# Nanobody mutations at a hydrophobic site on an Arthrobacter DUF7793 protein

A phenylalanine marks one end of a hydrophobic helical surface on the target, a DUF7793 domain-containing protein from Arthrobacter. Beside this helix lie a short strand and several charged loop residues. All structures here are predicted, and the binding outcomes are computed from them rather than measured.

Target sequence: MSDQFTAHRTDHVLYLHWARGAEITLPLAVEAARILEGLAGGEILPLIVVMGGIDGVAIRARMGMNAYRGFARVALVGDGPVDEVLAGFAHASATSTHYFTSESQALAWIRDSGDDSEESAA

Starting nanobody: QWQLVESGGGLVQAGGSLRLSCTASGFGESILLIGWYRQTAGNEREWVAFISSGGRLYYADSVKGRFTISRDNAKNTVYLQMNSLKPEDTAVYYCAALTANGLVRLHWGQGTPVTVSS

Co-folded model of the target and the binder:
């Protein structure tokens, strides 16, 4: 596993934590996606990405991430204006992607949108 | 090549003030966001205050009402006015600039230490 991120699965949600100061290149993004696909075990699962104070995103990596369709939805969790601006480049993502400033808000969004009809007993 | 040069750090008594400066040069292209992080020993850097290219201001909750960020476009300089300083504000303050030049990347200054004594 790269020292640029960690990944895990908990309760049918995938998690990706970028290392502080990471620069997300296309090869790094592809590596992370392959590990997450392994954790998913053939399911299409939601993903929480903890941005962790990354230093940058290459254009090709952003384009690849925006085109990727292997996750049910993506929550980006960050802190402060740099993370918010970087997350804004995910606006064109093919996958429903939203930015949050706390992991608990991200998880609530993941669960609410994914099973709203079941939760509300409608 | 690009530079971010900080100045204005030092030793100050609690309740005092300091003004930090960061002069940006050599970036050629747009700076989307420029401002300040700080770091205490044994901890990760935390964001403090930023100003966007459009002039929007951002402040961490711990500094709102005490710190003011401003920009002098003619001098390519960003200022952090730090008032009502507390010992908890003791840190190395880093200027940081987010640029878009084929790569959206955060650039860091060398840091300027600030010590607030009680």
């Amino acid at each position: 596993m790269s020292d640029q991120f960690t990944a895990h699965r908990t309760d049918h949600v995938l998690y990706l934590h970028w290392a502080r100061g990471a620069e997300i290149t296309l090869p790094l993004a592809v590596e992370a996606a392959r590990i997450l696909e392994g954790l998913a075990g053939g399911e299409i699962l939601p993903l929480i990405v903890v941005m962790g104070g990354i230093d940058g995103v290459a254009i090709r990596a952003r384009m690849g991430m925006n085109a990727y369709r292997g996750f049910a939805r993506v929550a980006l969790v960050g802190d402060g204006p740099v993370d918010e601006v970087l997350a804004g480049f995910a606006h064109a993502s093919a996958t429903s992607t939203h930015y949050f400033t706390s992991e608990s808000q991200a998880l609530a969004w993941i669960r609410d949108s994914g099973d709203d009809s079941e939760e509300s007993a409608a | 090549q690009w530079q971010l040069v900080e100045s204005g750090g030092g030793l100050v008594q609690a309740g005092g003030s300091l003004r930090l400066s960061c002069t940006a040069s050599g970036f050629g292209e747009s700076i989307l966001l420029i401002g300040w992080y700080r770091q205490t020993a044994g901890n990760e850097r935390e964001w403090v205050a930023f100003i966007s290219s459009g002039g929007r201001l951002y402040y961490a909750d711990s500094v709102k009402g005490r710190f003011t960020i401003s920009r002098d476009n003619a001098k390519n300089t960003v200022y952090l006015q730090m008032n009502s300083l507390k010992p908890e504000d003791t840190a190395v303050y880093y200027c940081a600039a987010l640029t878009a030049n084929g790569l959206v990347r955060l650039h860091w200054g060398q840091g300027t230490p600030v010590t607030v004594s009680s």

Numbering is sequential along each chain and follows no antibody scheme. Nanobody L32, L33, Y37, W47, F50, Y58 and L98 cover the target helix from P81 to F89. In CDR3, V104 and L106 form backbone hydrogen bonds with target V57 and D55, and R105 forms a salt bridge with target E23. All mutations are in the nanobody. Each design derives from, and is compared with, the working design, meaning the best so far.

## L98→V

L98→V is expected to weaken the complex. In CDR3, L98 rests against target V82 and V85, whereas the shorter valine reaches only V82. Nanobody V104 also loses contact with target F89, suggesting that the smaller side chain loosens packing further along the helix. The starting nanobody remains the working design.

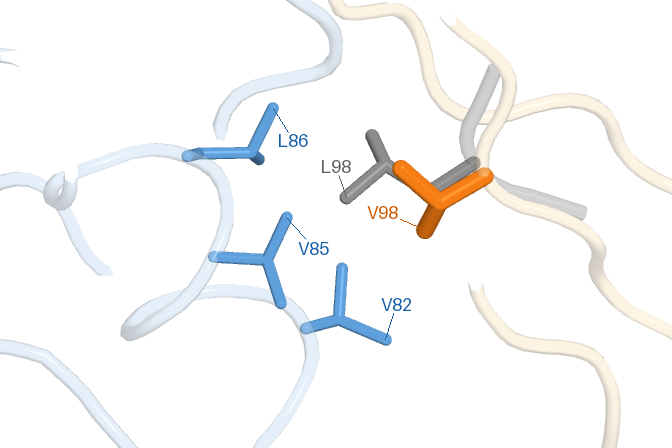
L98→V is shown with the old side chain in gray, the new one in orange, and target V82, V85 and L86 in blue. These views use one predicted model apiece and draw its polar contacts as dashes; the text counts only contacts that most of the models share.

## L103→A/V104→L

Modelled with the target, the L103→A/V104→L design is seemingly a stronger binder. A103 only grazes target V57 and A58, against which L103 packs. L104 keeps the backbone bond to target V57 and the contact with L86, but loses F89. These sparser contacts do not explain the gain. Both mutations are carried forward.

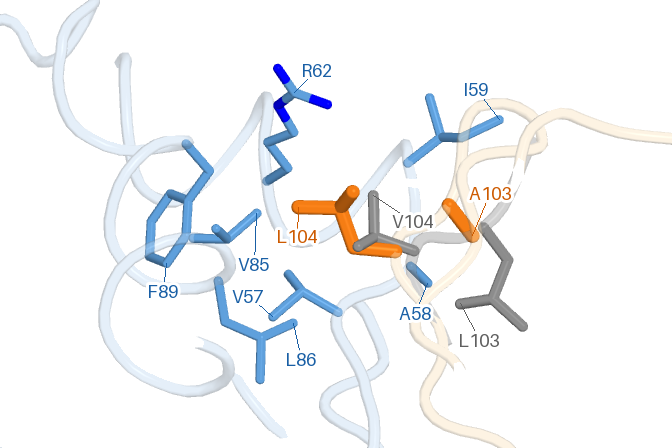
L103→A/V104→L is shown with target V57, A58, I59, L86 and F89.

## L98→F

The L98→F design and the working design are predicted to bind about equally. Here L98 touches target V85 and L86, and phenylalanine adds V82. Nanobody L32 also gains target F89, and nanobody L104 gains target I59. The helix apparently accommodates a nonpolar ring, but the extra contacts bring no clear benefit, and L98 stays.

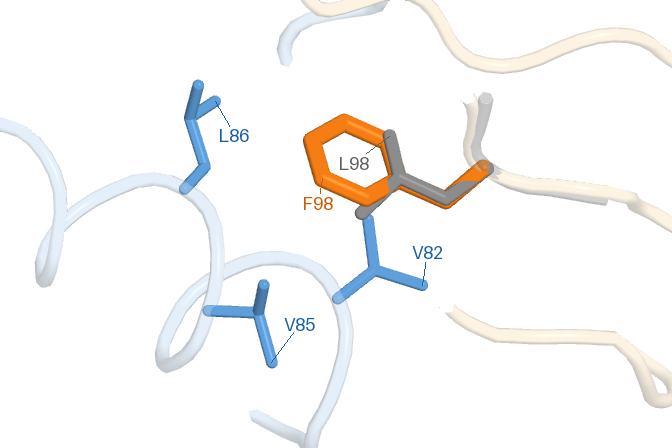
L98→F is shown beside target V82, V85 and L86.

## L98→Y

Binding is evaluated for L98→Y, which is predicted to hurt it severely. Leucine lies against target V85 and L86, but the tyrosine design cannot be placed reliably on the target. Because phenylalanine is tolerated, the likely problem is the added hydroxyl, which is costly to bury among nonpolar side chains. L98 is retained.

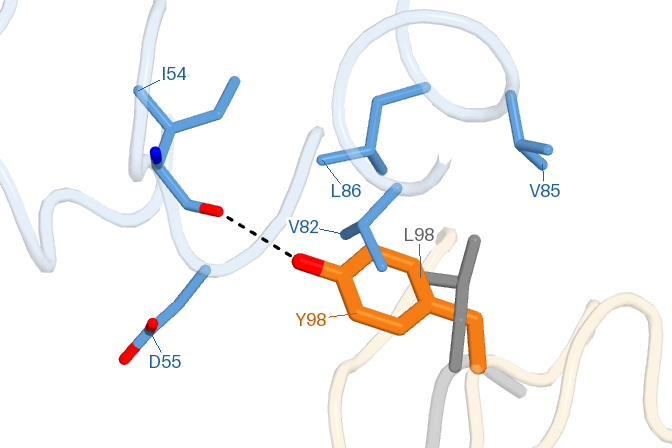
L98→Y is shown with target I54, D55, V82, V85 and L86.

## L98→I/L104→M/R105→N

In the L98→I/L104→M/R105→N design, predicted recognition of the target is far poorer than in the working design. I98 and M104 maintain packing against the helix, and nanobody G102 gains a backbone bond to target I59. However, N105 loses the salt bridge to target E23, nanobody W47 loses its hydrogen bond to target D79, and nanobody L106 no longer packs against target D55. The losses may outweigh the gains, and none of the mutations is kept.

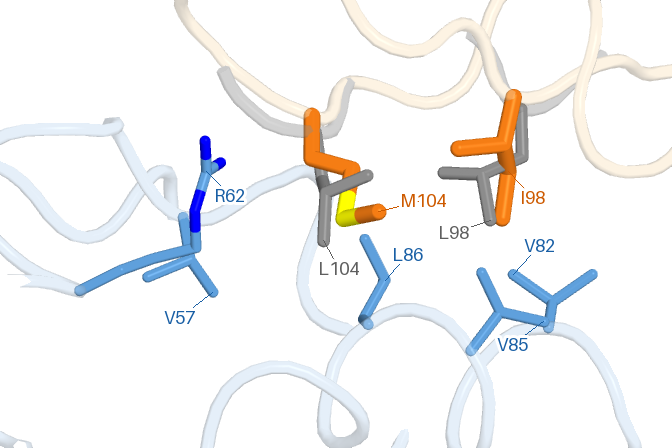
L98→I and L104→M are shown with target V57, R62, V82, V85 and L86.

## R105→N

R105→N alone hurts predicted binding. Arginine pairs with target E23, while the short, neutral asparagine only skims E23, D55 and G56. The lost salt bridge is the probable cause, and may account for part of the larger drop in the preceding design. R105 stays.

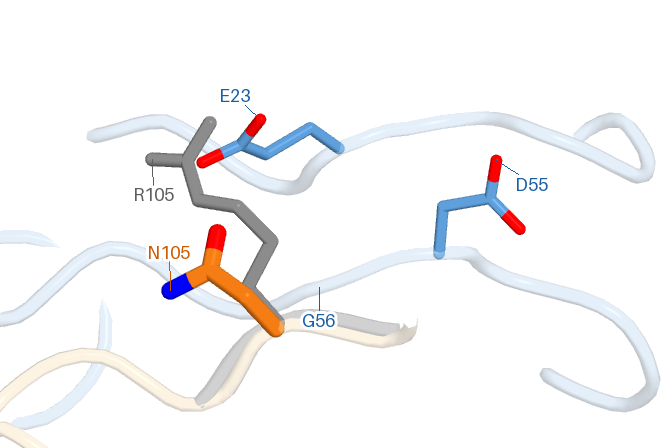
R105→N is shown near target E23, D55 and G56.

## L104→V

L104→V is expected to strengthen the complex. Both residues bond to the backbone of target V57 and touch L86, but with valine, nanobody positions 104 and 32 both meet target F89. A β-branched side chain favors extended backbone and may suit this pairing with the target strand. V104 is carried forward, leaving L103→A as the only difference from the start and the likely source of the earlier gain.

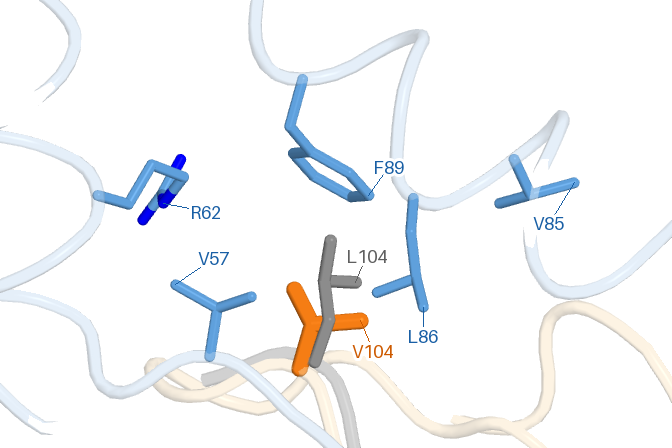
L104→V is shown with target V57, L86 and F89.

## F50→I

The modelled F50→I design appears to be a weaker binder. In CDR2, F50 spans target P81 and V82 at the start of the helix, whereas isoleucine touches only P81. Added packing between nanobody R105 and target E23 apparently does not compensate, and F50 is retained.

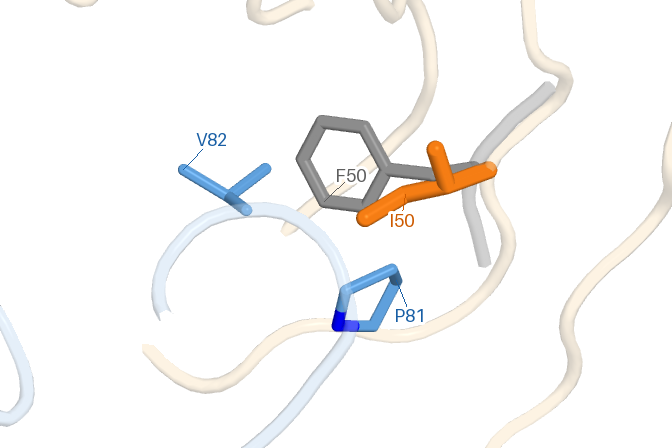
F50→I is shown beside target P81 and V82.

## F50→I/L98→H/R105→K

Against the working design, F50→I/L98→H/R105→K is predicted to bind far more weakly, and it yields no dependable model of the complex. F50→I is already unfavorable alone. Histidine may add unwelcome polarity beside target V82 and V85, and lysine may pair less well with target E23, but their effects cannot be separated. The working design is unchanged.

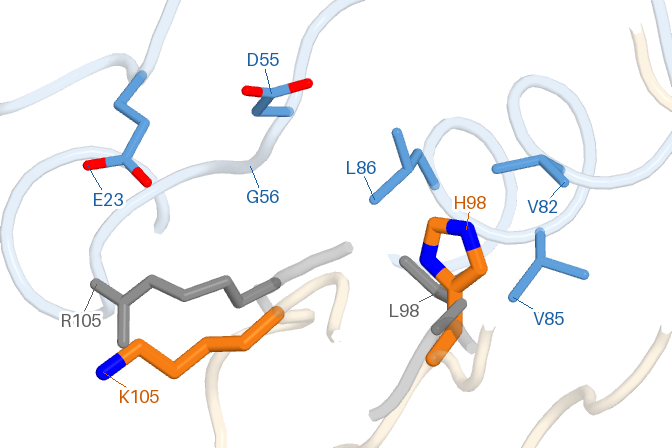
L98→H and R105→K are shown with target E23, D55, V82 and V85.

## L106→F

Evaluation of L106→F predicts a large loss of binding. Both CDR3 residues make the backbone bond to target D55 and lie against D55 and V82, so the contacts do not explain the result. The space may be too confined for a rigid ring. L106 stays.

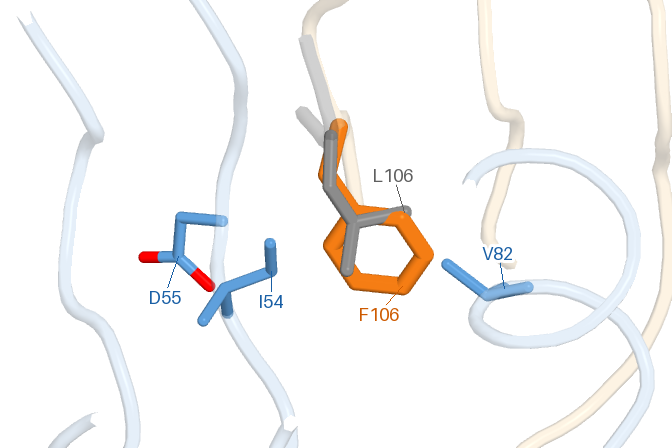
L106→F is shown with target I54, D55 and V82.

## L32→G

With L32→G, computed recognition of the target is much poorer. In CDR1, L32 leans on target F89, whereas glycine makes no lasting contact. Nanobody V104 loses that ring too, although nanobody G102 gains a hydrogen bond to target R62. Uncovering the phenylalanine, perhaps together with a more flexible CDR1, is a plausible cause. L32 is retained.

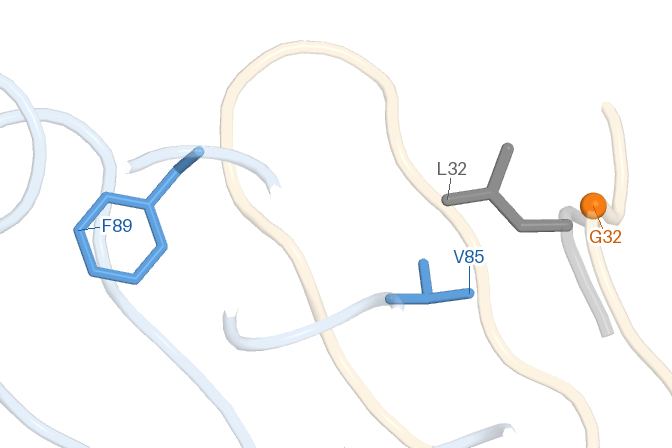
L32→G is shown beside target V85 and F89.

## Y58→S/L98→W/G102→M

Y58→S/L98→W/G102→M sharply reduces predicted binding and leaves the nanobody's placement uncertain. Serine removes the CDR2 ring that contacts target P81, tryptophan may crowd target V82 and V85, and methionine replaces a flexible glycine near target I59 and R62. Any of these could contribute, and none is kept.

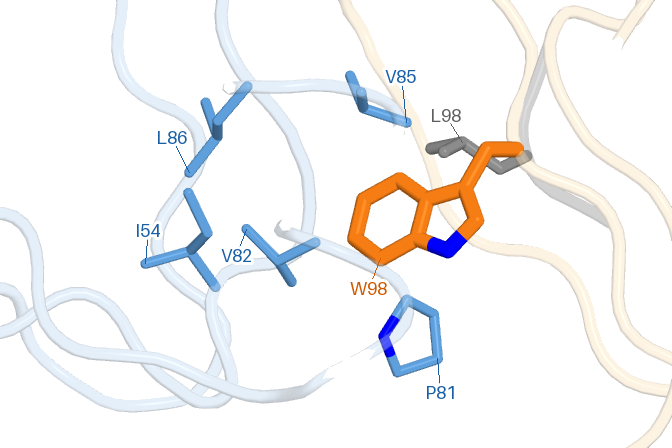
L98→W is shown with target I54, P81, V82, V85 and L86.

## L33→E/R56→Q/L106→A

L33→E/R56→Q/L106→A is expected to weaken the complex greatly, and no reliable arrangement emerges. Glutamate puts a charge where L33 of CDR1 covers the nonpolar target P81, V82 and V85. Alanine removes most of a side chain lying against target D55 and V82. Both seem likelier causes than the loss of nanobody R56, which only brushes target E84. The working design stands.

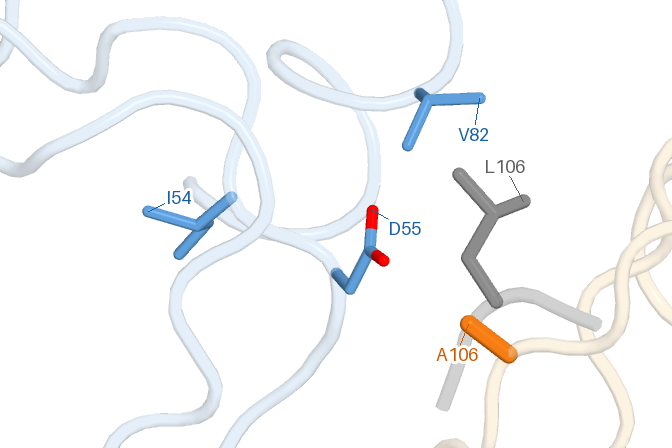
L106→A, laid onto the working design's pose, is shown with target I54, D55 and V82.

## F50→V

In the modelled complex, F50→V seemingly gives a weaker binder. Like isoleucine, valine keeps target P81 and loses V82. The agreement suggests that these β-branched side chains cannot span both residues as the ring does. F50 stays.

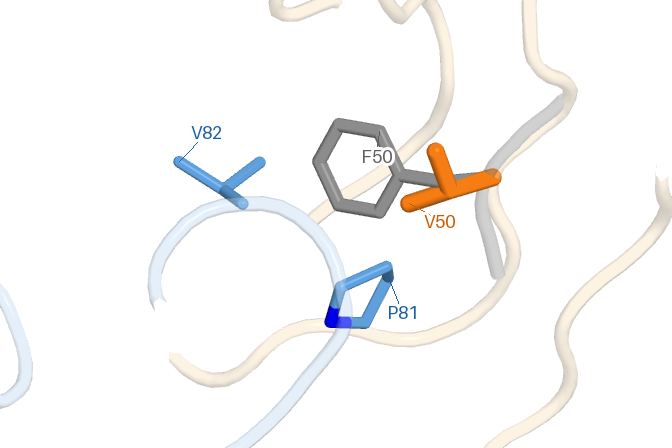
F50→V is shown beside target P81 and V82.

## F50→L/R56→K/V104→L

Compared with the working design, F50→L/R56→K/V104→L is predicted to bind more weakly. L50 preserves contact with target P81 and V82, and K56 gives up only a marginal approach to target E84. Nanobody positions 104 and 32 both lose target F89. This matches the earlier comparison of leucine with valine, so V104→L probably contributes. No mutation is carried forward.

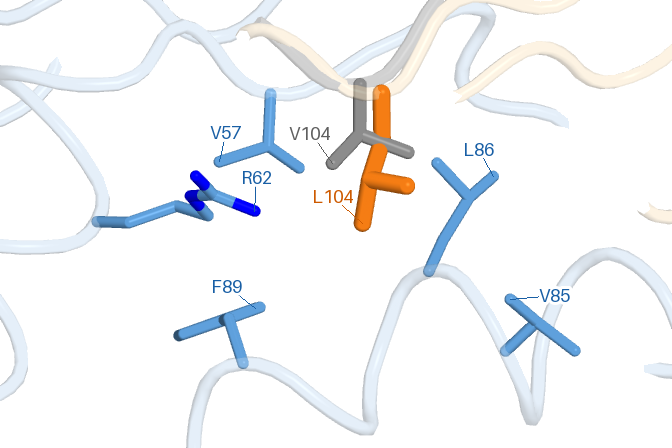
V104→L is shown with target V57, L86 and F89.

## G102→D/A103→D/R105→I

Computed binding for G102→D/A103→D/R105→I is neither clearly helped nor hurt. Where glycine and alanine make only glancing contact, D102 packs against target I59, while D103 meets target A58 and hydrogen-bonds to the I59 backbone. I105 forfeits the salt bridge to target E23. Gains along the strand may offset that loss, and the working design is retained.

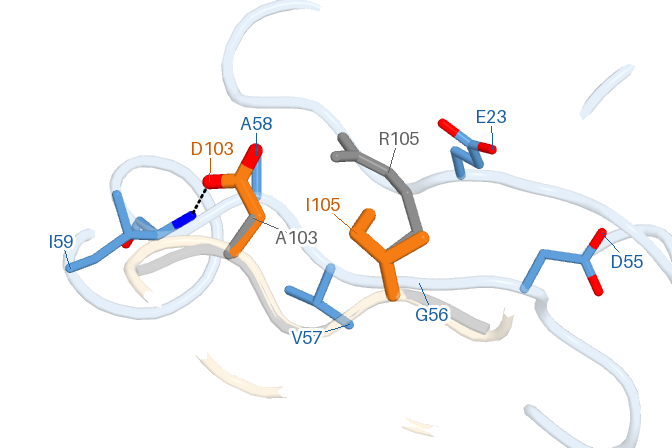
A103→D and R105→I are shown with target E23, D55, A58 and I59.

## G102→N/A103→V/L106→Y

In the G102→N/A103→V/L106→Y design, predicted recognition is far poorer, with no trustworthy placement on the target. Positions 102 and 103 previously make little contact, whereas L106 sits against target D55 and V82. The L106→F result makes tyrosine a reasonable suspect, although it is not tested alone. None of the mutations is kept.

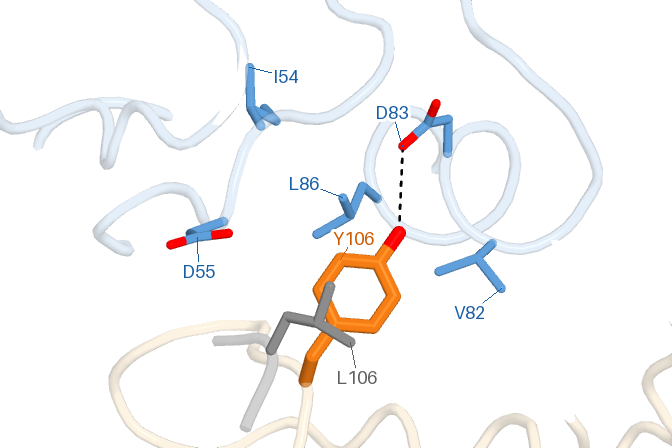
L106→Y is shown with target I54, D55, V82, D83 and L86.

## A100→L/A103→W/L106→I

A100→L/A103→W/L106→I helps predicted binding. A100 scarcely reaches target F89, but leucine packs against both I59 and F89. W103 replaces alanine's light contact with a broad surface across target E23, I24, T25, G56, V57 and A58. I106 preserves leucine's contacts, and nanobody G102 gains a backbone bond to target I59. Wider coverage probably underlies the gain, though no single mutation can be credited. All three enter the working design.

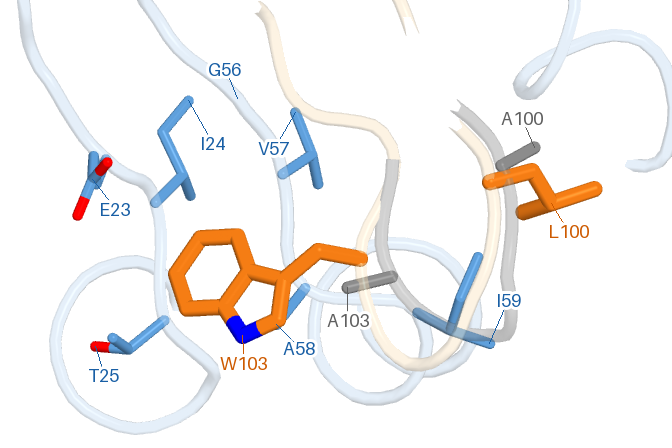
A100→L and A103→W are shown with target E23 to T25 and G56 to I59.

## N101→M/W103→L/R105→H

N101→M/W103→L/R105→H is expected to weaken the complex greatly. L103 retains only target A58 from the tryptophan's footprint. M101 loses a faint contact with target I59, and nanobody G102 loses its backbone bond to that residue. H105 replaces the salt bridge with hydrogen bonds to target E23 and the D55 backbone. Together these changes suggest a looser hold on the strand and adjoining loop, and they are not kept.

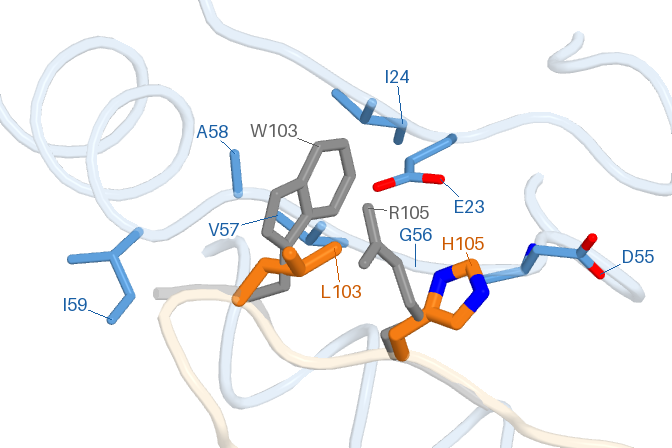
W103→L and R105→H are shown with target E23, I24 and D55 to I59.

## The final design and what the target favors

The best design overall carries A100→L/L103→W/L106→I relative to the start. It is predicted to bind far better than the starting nanobody, and its interface is modelled with confidence.

Final nanobody: QWQLVESGGGLVQAGGSLRLSCTASGFGESILLIGWYRQTAGNEREWVAFISSGGRLYYADSVKGRFTISRDNAKNTVYLQMNSLKPEDTAVYYCAALTLNGWVRIHWGQGTPVTVSS

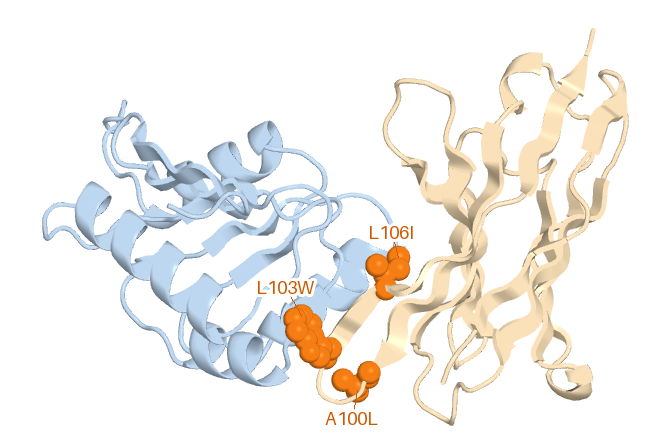
The whole final complex shows the target in pale blue and the nanobody in pale orange, with nanobody L100, W103 and I106 as orange spheres.

The predictions favor close nonpolar coverage of the target helix. Nanobody F50 spans target P81 and V82, supported by nanobody L33, Y37, W47 and Y58, none of which is tested alone. Position 98 suits leucine and tolerates phenylalanine. At the other end, target F89 is best covered by nanobody L32 and V104, joined by L100 in the final design.

Along the target strand, the predictions favor a CDR3 that makes backbone bonds through positions 102, 104 and 106. Position 103 follows no simple size rule, since alanine outperforms leucine yet tryptophan belongs to the best combination. Arginine at 105 suits target E23, although other contacts may compensate for its loss, and position 106 suits leucine or isoleucine. The predictions argue against glycine at 32, valine or isoleucine at 50, valine or tyrosine at 98, leucine at 104, asparagine at 105 and an aromatic ring at 106.